User: The target is the DUF4911 domain-containing protein from Syntrophotalea acetylenica.

Target sequence: MLDKRWYVVSRRDIGYLRFILESYDGLLFMRTVDAATGTIEVGFHPSRRQDALALLHALSDEVGLAPADPPRLTDPPVV

Starting antibody Fv, numbered sequentially along each chain: VH: QVQLQESGPGLVKPSETLSLTCSVSGGSISASVWTWIRQPPGKGLEWVGYILLFGLTKYNPSLKSRITISVAPSKNHFSLELTSMTAADTAVYYCARLTRSEDADSDYWGQGTLVTVSS VL: DIVMTQSPVSLPVTPGEPASISCNSSQSLLYDEGNRLLDWYLQKPGQSPKLMIYLASERAFGVPDRFSGSGSGTDFTLKISRVEAEDVGVYYCMQFLKLPLTFGPGTRVDIK

Structure prediction before any mutation:
Amino acid sequence: MLDKRWYVVSRRDIGYLRFILESYDGLLFMRTVDAATGTIEVGFHPSRRQDALALLHALSDEVGLAPADPPRLTDPPVV
Amino acid sequence: QVQLQESGPGLVKPSETLSLTCSVSGGSISASVWTWIRQPPGKGLEWVGYILLFGLTKYNPSLKSRITISVAPSKNHFSLELTSMTAADTAVYYCARLTRSEDADSDYWGQGTLVTVSS
Amino acid sequence: DIVMTQSPVSLPVTPGEPASISCNSSQSLLYDEGNRLLDWYLQKPGQSPKLMIYLASERAFGVPDRFSGSGSGTDFTLKISRVEAEDVGVYYCMQFLKLPLTFGPGTRVDIK
């Protein structure tokens, strides 16, 4: 199971951030959860957590990553 | 303001190795896309490769076996080595910091250095 | 590799008049719901390239508002509403979606 973290970032920076993060083959996986607000999800394997978080921390000054809450789970009708 | 400056030889003999250094001032080598781009005289731009945090490198497949890009953070430099030079490698070589941050930082490019391959 | 093409190859312009440059990519540069990973650079004579437009339509820092960019997933346009003498040089588009990063062959803008 992937560990996941959520961030809000400027919409203009999403493409650049994806470009950077995807350069680290298999370290972490990014997707846009809400393009309008700039909310992204970053997933990584627990065995790579320290490396993945170190990369995200190092990028936060350049890209302005703001930690965000997990998306709400109220949409699924079954839970 | 970040400034970049290439340094290295302007003339390289065929089959020898080109070694260029990019000096970074006005900022530290940190998270960013530290890049080499070249331009043969009278021609367009070609991406050579870049280096990211933790020493991750990505190289143009057309040059991959001949390229080494490295960083010396304590000296605030990053470097290009390109082995087995031929006349086709004659170009102006640029170092650059590529960024798309909203914080109004833009790309920073060195002035470029001409490298000629001749005997 | 994503192949980038540009037209025209050369564009003579009269100061004060508009100019338009086209760029085409061999694959869609659409990343997500509105982001197109296409940049425009200007290389003035004897200088290094300077980023003018990123994300197809966003002006880089310090770029005058007479420059604008637009485009679809594969077809992109750079417009200069009123050309000035300082706008002379070669304009390159570049895709920032996939490695290797690739540039268009350039469009030379000169004053008539």
């Amino acid at each position: 199971m992937l560990d996941k973290r959520w961030y809000v970032v400027s919409r203009r920076d999403i493409g650049y951030l994806r470009f950077i993060l995807e350069s680290y083959d298999g370290l972490l996986f990014m997707r846009t959860v809400d393009a309008a607000t700039g909310t992204i999800e970053v997933g990584f394997h627990p065995s790579r957590r320290q490396d993945a978080l170190a990369l995200l921390h190092a990028l936060s000054d350049e890209v302005g990553l703001a930690p965000a809450d997990p998306p709400r789970l109220t949409d699924p009708p079954v839970v | 303001q970040v400034q970049l400056q290439e340094s290295g030889p302007g003339l390289v003999k065929p089959s020898e190795t080109l070694s260029l250094t990019c000096s970074v001032s006005g900022g530290s080598i940190s998270a960013s896309v530290w890049t080499w781009i070249r331009q043969p005289p009278g021609k367009g731009l070609e991406w050579v490769g870049y280096i990211l945090l933790f020493g991750l490198t990505k190289y143009n497949p057309s040059l991959k076996s001949r390229i080494t890009i490295s960083v010396a953070p304590s000296k605030n430099h990053f470097s290009l080595e390109l082995t087995s030079m031929t006349a086709a490698d004659t170009a102006v070589y640029y170092c650059a910091r590529l960024t798309r941050s909203e914080d109004a930082d833009s790309d920073y490019w060195g002035q470029g250095t001409l490298v000629t391959v001749s005997s | 590799d994503i192949v980038m093409t540009q037209s025209p190859v050369s564009l003579p312009v009269t100061p004060g008049e508009p100019a338009s440059i086209s760029c085409n990519s061999s694959q869609s540069l659409l990343y997500d719901e509105g982001n197109r990973l296409l940049d425009w650079y200007l290389q003035k004579p004897g200088q290094s390239p300077k980023l003018m437009i990123y994300l197809a339509s966003e002006r880089a820092f310090g770029v005058p508002d007479r420059f604008s960019g637009s485009g679809s997933g594969t077809d992109f346009t750079l417009k200069i509403s009123r050309v000035e003498a300082e706008d002379v040089g070669v304009y390159y588009c570049m895709q920032f979606l996939k490695l290797p990063l690739t540039f268009g062959p350039g469009t030379r803008v000169d004053i008539k």

Reply: All structures and effects on binding here are computed, not measured.

User: What happens in the first round, with VH Arg100Tyr, Glu102Ser and Asp103Arg plus VL Tyr31Asp?

Reply: Binding is predicted to stay about the same, so the starting Fv remains the working design. VH Tyr100 reaches beyond target Tyr16 to Ile20, Leu59, Glu62 and Val63. However, VH Val33 loses target Tyr16 and Phe19, and VL position 31 loses target Ile14 and Arg18. Gains and losses may cancel.

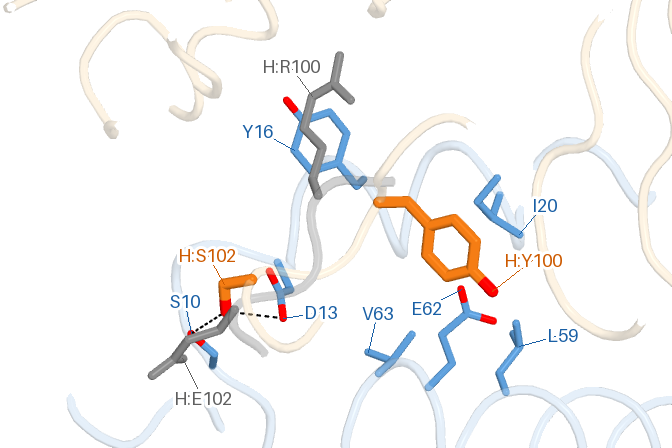
VH Arg100Tyr and Glu102Ser near target Asp13, Tyr16 and Glu62, with old side chains gray, new ones orange and target residues blue. Each close-up shows one of several predicted models, with close polar atoms joined by dashes; the text follows the consensus of the predictions, so the two can differ.

User: And VH Glu102Arg alone?

Reply: No real change in binding is predicted. Arginine removes a negative charge beside target Asp13 but gives up hydrogen bonds to Ser10 and Asp13, possibly an even trade.

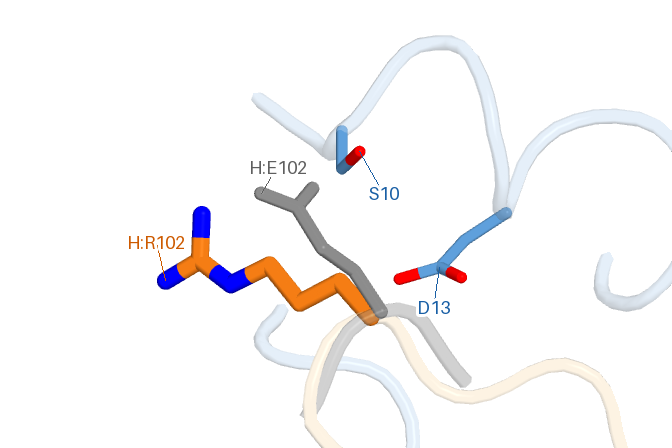
VH Glu102Arg beside target Ser10 and Asp13.

User: What about VH Leu56Val?

Reply: This is predicted to strengthen binding, and it enters the working design. The shorter, branched valine touches the same target residues, Ser23 and Tyr24. Elsewhere, the VL Leu97 backbone gains a hydrogen bond to target Arg18, while VH Leu53 and Lys58 lose contacts. These shifts do not clearly explain the gain.

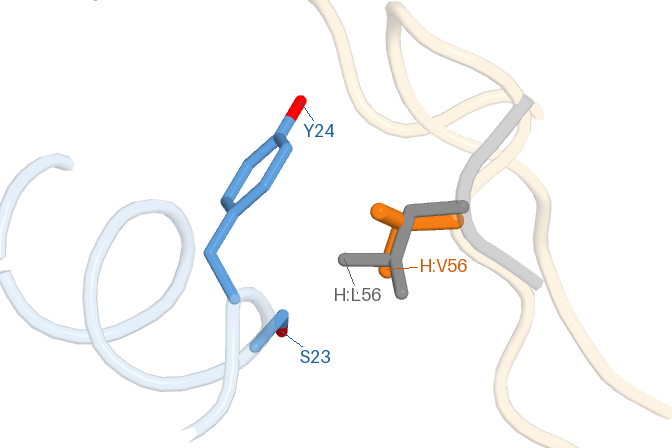
VH Leu56Val beside target Ser23 and Tyr24.

User: How does VH Phe54Leu fare?

Reply: It is predicted to weaken binding. Phenylalanine spans target Tyr24, Ala54 and Leu55, whereas leucine reaches only Tyr24. The broad ring probably covers this hydrophobic patch better.

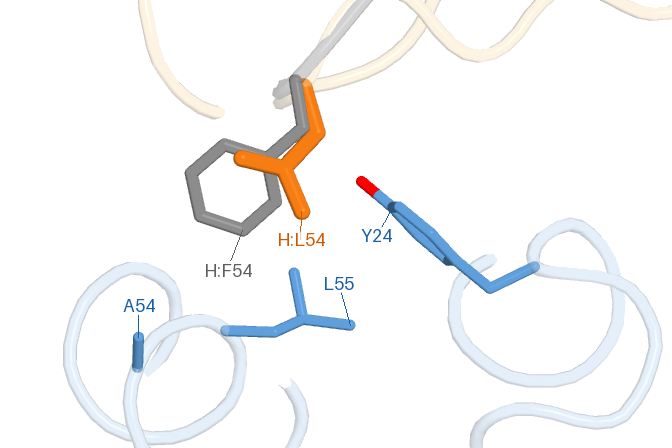
VH Phe54Leu with target Tyr24, Ala54 and Leu55.

User: What about VH Thr99Ile and Arg100Tyr with VL Asp32Thr and Tyr54Phe?

Reply: Together they are predicted to weaken binding. VL position 32 loses its hydrogen bond to target Thr32, and VL Phe54, lacking a hydroxyl, loses the bond to target Arg12. VH Ile99 rests against target Tyr16, which VH Tyr100 only grazes. The lost polar contacts may matter, but no change is isolated.

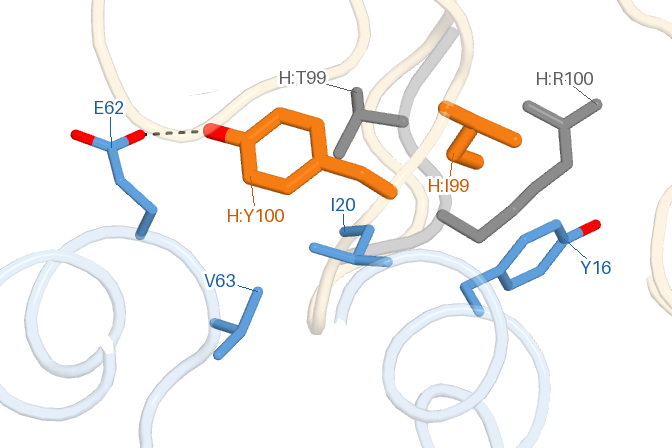
VH Arg100Tyr and Thr99Ile near target Tyr16 and Glu62.

User: What does VL Leu37Glu do?

Reply: Predicted binding holds steady. Leucine lies against target Gly15 and glutamate hardly reaches it, suggesting that this contact is dispensable here.

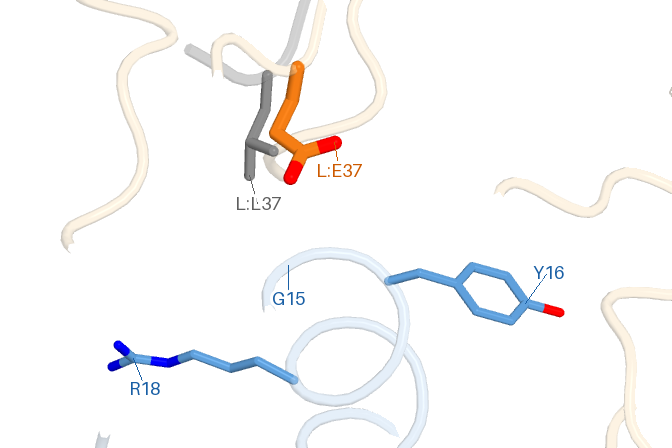
VL Leu37Glu near target Gly15, Tyr16 and Arg18.

User: And VL Tyr31Ser?

Reply: It is predicted to leave binding much as it was. The ring's contacts with target Ile14, Gly15 and Arg18 disappear, but VL Glu33 now touches target Ile14 and forms a salt bridge with Arg18, which may compensate.

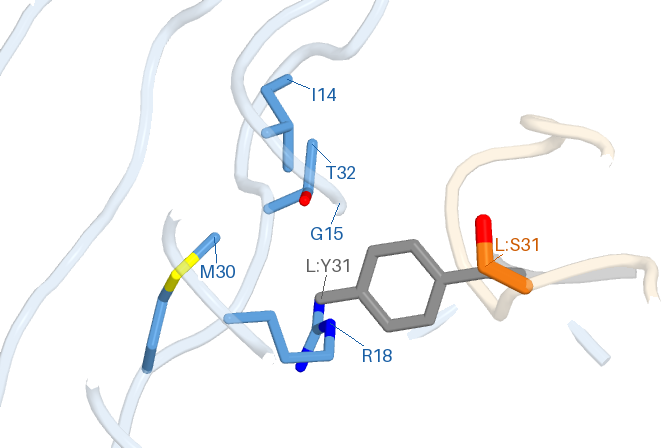
VL Tyr31Ser near target Ile14, Gly15 and Arg18.

User: What comes of VH Ala31Tyr, Val56Asp and Ser101Asn with VL Glu58Tyr?

Reply: This set is predicted to weaken binding greatly. No reliable bound arrangement emerges, so the new contacts are unknown. Possible causes include removing the VL Glu58 salt bridge to target Arg12, placing a charge against target Tyr24, and crowding target Leu59, where VH Ala31 sits.

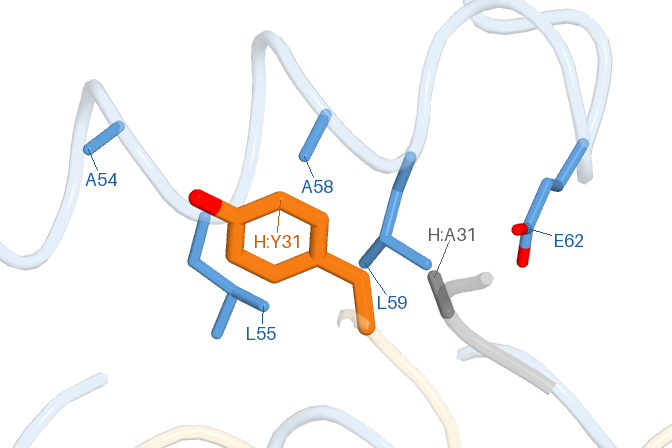
VH Ala31Tyr near target Ala58, Leu59 and Glu62.

User: What about VL Tyr54His, in the framework?

Reply: Binding is predicted to be preserved. Histidine loses tyrosine's close fit against target Arg12 but still hydrogen-bonds to it, which may be enough.

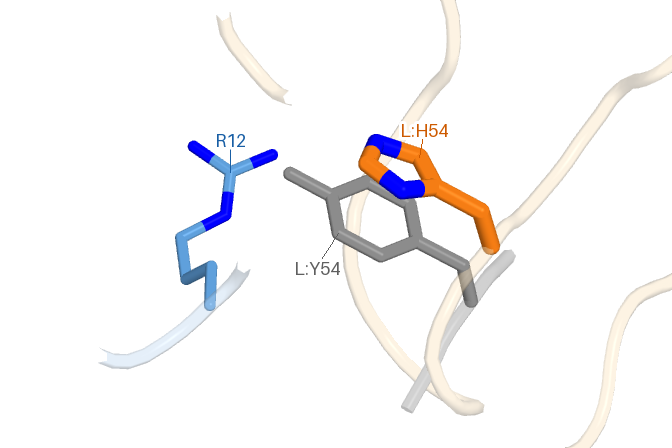
VL Tyr54His beside target Arg12.

User: And VH Thr99Ser with VL Tyr31Asp, Leu37Tyr and Leu55Ile?

Reply: This round is predicted to strengthen binding greatly, and all four changes join VH Val56 in the working design. VL Asp31, Asp32 and Glu33 now form salt bridges with target Arg18, while VH Glu102 gains one with target Arg12. VL Tyr37 and Ile55 keep their predecessors' contacts with target Gly15 and Arg12, respectively, and VH Ser99 remains peripheral.

An acidic loop around a positive arginine plausibly helps. Yet VL Tyr31Asp brings no net gain with its first-round partners, so it cannot take the credit alone.

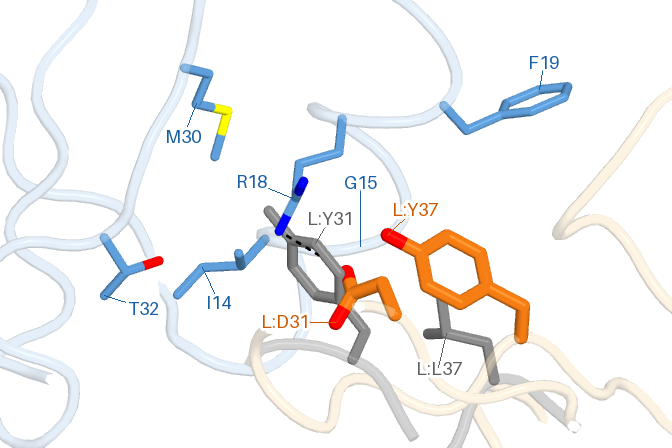
VL Tyr31Asp and Leu37Tyr near target Gly15, Arg18 and Phe19.

User: How about VH Leu52Ile, Phe54Leu and Glu102Ser with VL Glu58Asp?

Reply: The combination is predicted to weaken binding. VL Asp58 keeps a salt bridge to target Arg12, but VH Ser102 cannot, and VH Leu54 loses target Ala54. The missing ring is a likely contributor, given the result for VH Phe54Leu alone.

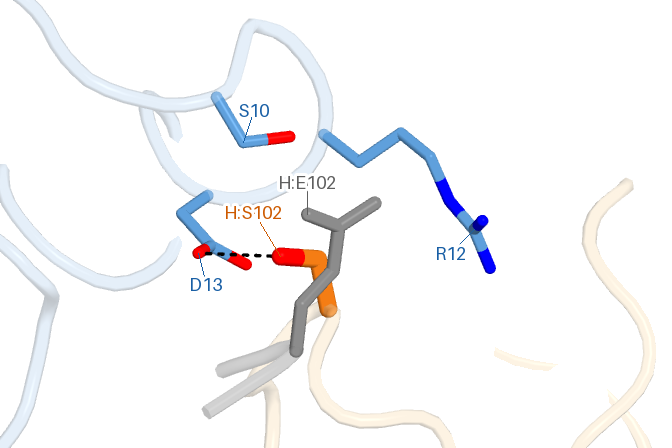
VH Glu102Ser near target Ser10, Arg12 and Asp13.

User: What follows from VH Leu53Ile, Phe54Val and Arg100Phe with VL Tyr37Phe?

Reply: They are predicted to weaken binding sharply, leaving no dependable model of the complex. In the working design, VH Leu53 and Phe54 cover target Leu55. Side chains that branch near the backbone may fit poorly there, but that is conjecture.

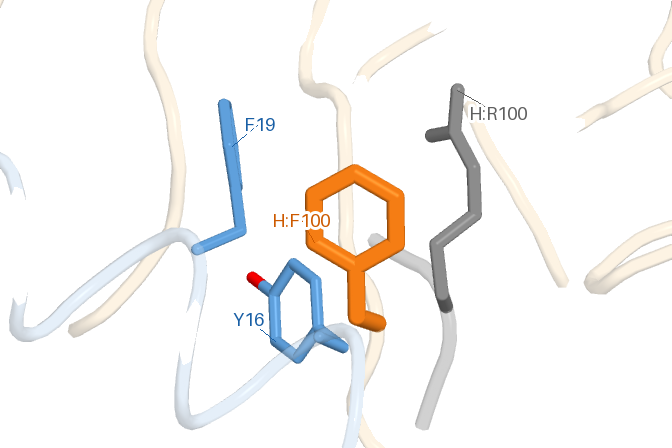
VH Arg100Phe near target Tyr16 and Phe19, with the variant laid onto the working design's pose.

User: And VH Leu98Ile and Asp103Arg with VL Asp32Val and Ile55Leu?

Reply: Binding is predicted to weaken. VL Val32 cannot keep the salt bridge to target Arg18, and VH position 98 loses its backbone hydrogen bond to target Tyr16. New bonds from VH Arg103 to the target backbone at Ser60 and Asp61 apparently fail to compensate.

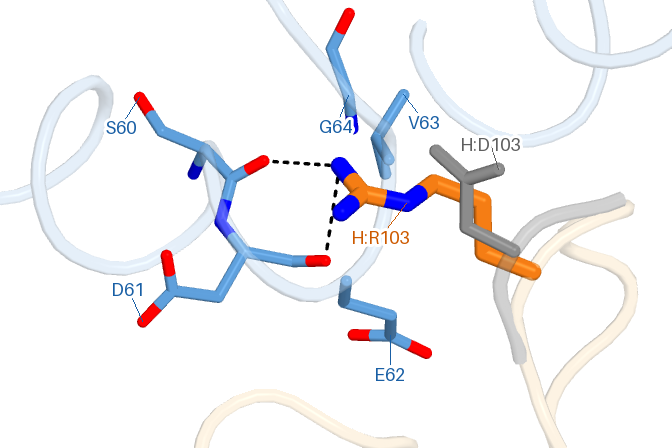
VH Asp103Arg near target Ser60, Asp61 and Gly64.

User: What does VH Glu102Ser do by itself?

Reply: Predicted binding is essentially unchanged. Serine only brushes target Ser10, Arg12 and Asp13, while VH Ser99 gains a hydrogen bond to target Glu62. Glutamate's salt bridge and hydrogen bonds therefore seem dispensable.

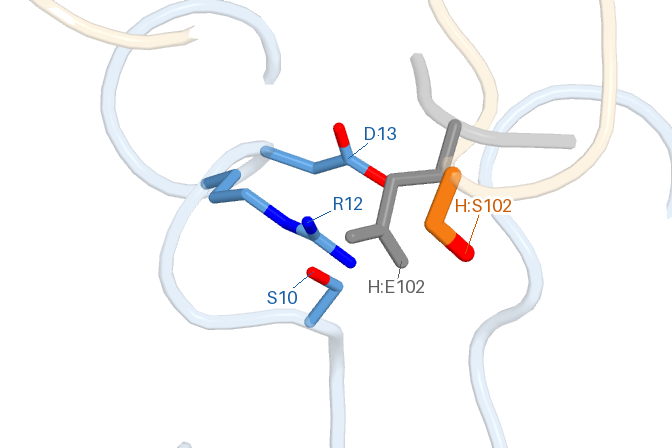
VH Glu102Ser beside target Ser10, Arg12 and Asp13.

User: What about VH Phe54Leu, Glu102Ser and Asp103Asn with VL Asn35Ile?

Reply: These are predicted to weaken binding. VH Leu54 touches target Tyr24 instead of Ala54 and Leu55. VH Asn103 gains a bond to the target's Asp61 backbone and VL Ile35 reaches target Ile14, but the single-change rounds suggest that losing phenylalanine outweighs these additions.

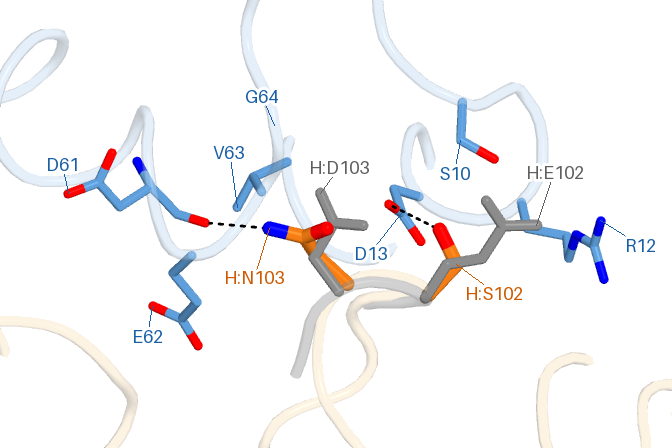
VH Glu102Ser and Asp103Asn near target Arg12, Asp13 and Asp61.

User: How do VH Leu53Pro, Phe54Tyr, Arg100Phe and Ser101Phe fare?

Reply: They are predicted to weaken binding severely. VH Tyr54 still covers its patch, but VH Pro53 loses target Leu55. VH position 100 moves from target Tyr16 to Phe19, and VH Phe101 trades serine's hydrogen bond to the target's Glu62 backbone for contact with Gly15 and Tyr16. The adjacent bulky rings may displace CDR-H3.

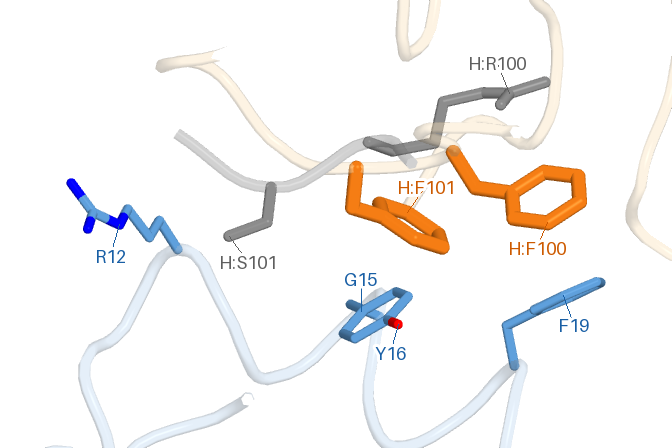
VH Ser101Phe and Arg100Phe near target Gly15, Tyr16 and Phe19, with the old binder laid onto the new pose.

User: And VH Glu102Gln?

Reply: Binding is predicted to remain similar. Neutral glutamine keeps only the backbone hydrogen bond to target Asp13, again suggesting that this position needs no charge.

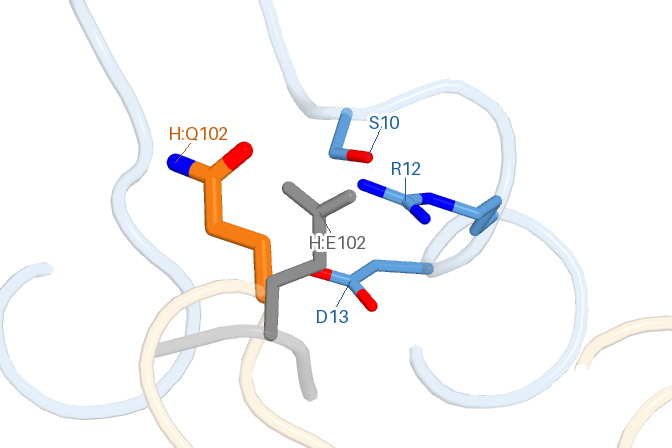
VH Glu102Gln near target Ser10, Arg12 and Asp13.

User: What about VH Leu98Glu with VL Asn35Ala, Tyr37Trp and Leu99Ser?

Reply: This set is predicted to weaken binding greatly. VL Trp37 adds contact with target Tyr16, but VL Ala35 loses target Gly15 and VL Asp31 loses its salt bridge to target Arg18. VH Glu98 loses the backbone bond to target Tyr16 and may put a charge in unsuitable surroundings. The individual effects cannot be separated.

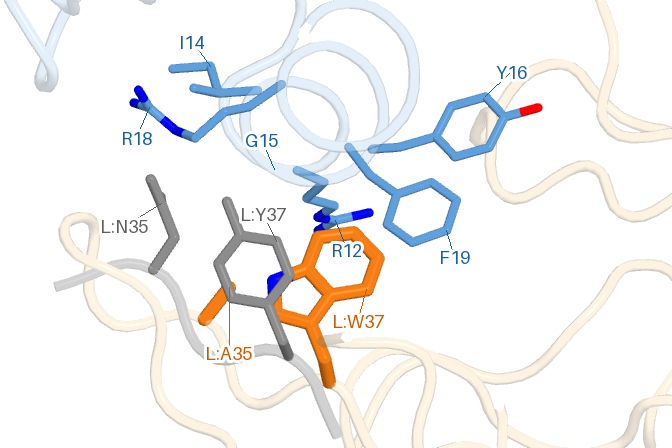
VL Tyr37Trp and Asn35Ala near target Gly15, Tyr16 and Arg18.

User: Which design comes out best overall?

Reply: It is the working design carrying VH Leu56Val and Thr99Ser with VL Tyr31Asp, Leu37Tyr and Leu55Ile. Its interface is modelled confidently, and it is predicted to bind far more strongly than the starting Fv.

Final sequence: VH: QVQLQESGPGLVKPSETLSLTCSVSGGSISASVWTWIRQPPGKGLEWVGYILLFGVTKYNPSLKSRITISVAPSKNHFSLELTSMTAADTAVYYCARLSRSEDADSDYWGQGTLVTVSS VL: DIVMTQSPVSLPVTPGEPASISCNSSQSLLDDEGNRYLDWYLQKPGQSPKLMIYIASERAFGVPDRFSGSGSGTDFTLKISRVEAEDVGVYYCMQFLKLPLTFGPGTRVDIK

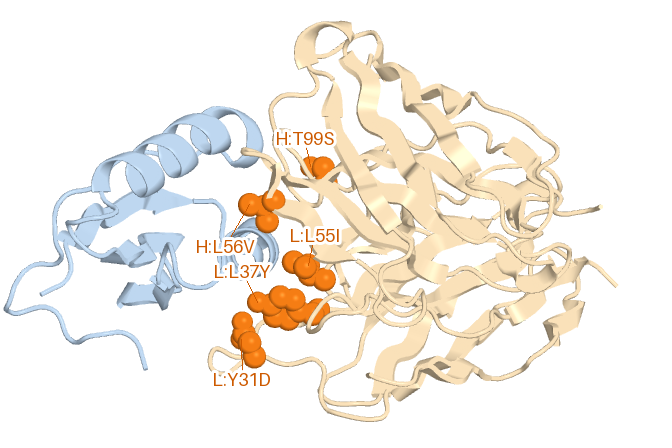
The whole final complex, with the target pale blue, the binder pale orange and side chains that differ from the start as orange spheres.

User: What does this target want from a binder?

Reply: The predictions favor hydrophobic cover for its helices and acidic partners for its arginines. VH Val33 and Tyr50, with VL Phe96 and Leu101, surround target Phe19, although none is varied here. In CDR-H2, single changes favor valine over leucine at VH 56, beside target Tyr24, and phenylalanine over leucine at VH 54, against target Ala54 and Leu55.

The favored design also places acids at VL 31 to 33 around target Arg18, an acid at VL 58 by target Arg12, and serines at VH 32 and 101 bonding to target Glu62. Their separate contributions are less certain. VH 102 tolerates arginine, serine or glutamine, so having many contacts does not make a residue essential.

The predictions argue against removing the VH Phe54 ring. More tentatively, since these changes come in groups, they disfavor removing VL Asp32, replacing VH Leu53 or Leu98, putting a charge at VH 56, and crowding VH 100 and 101 with aromatic rings.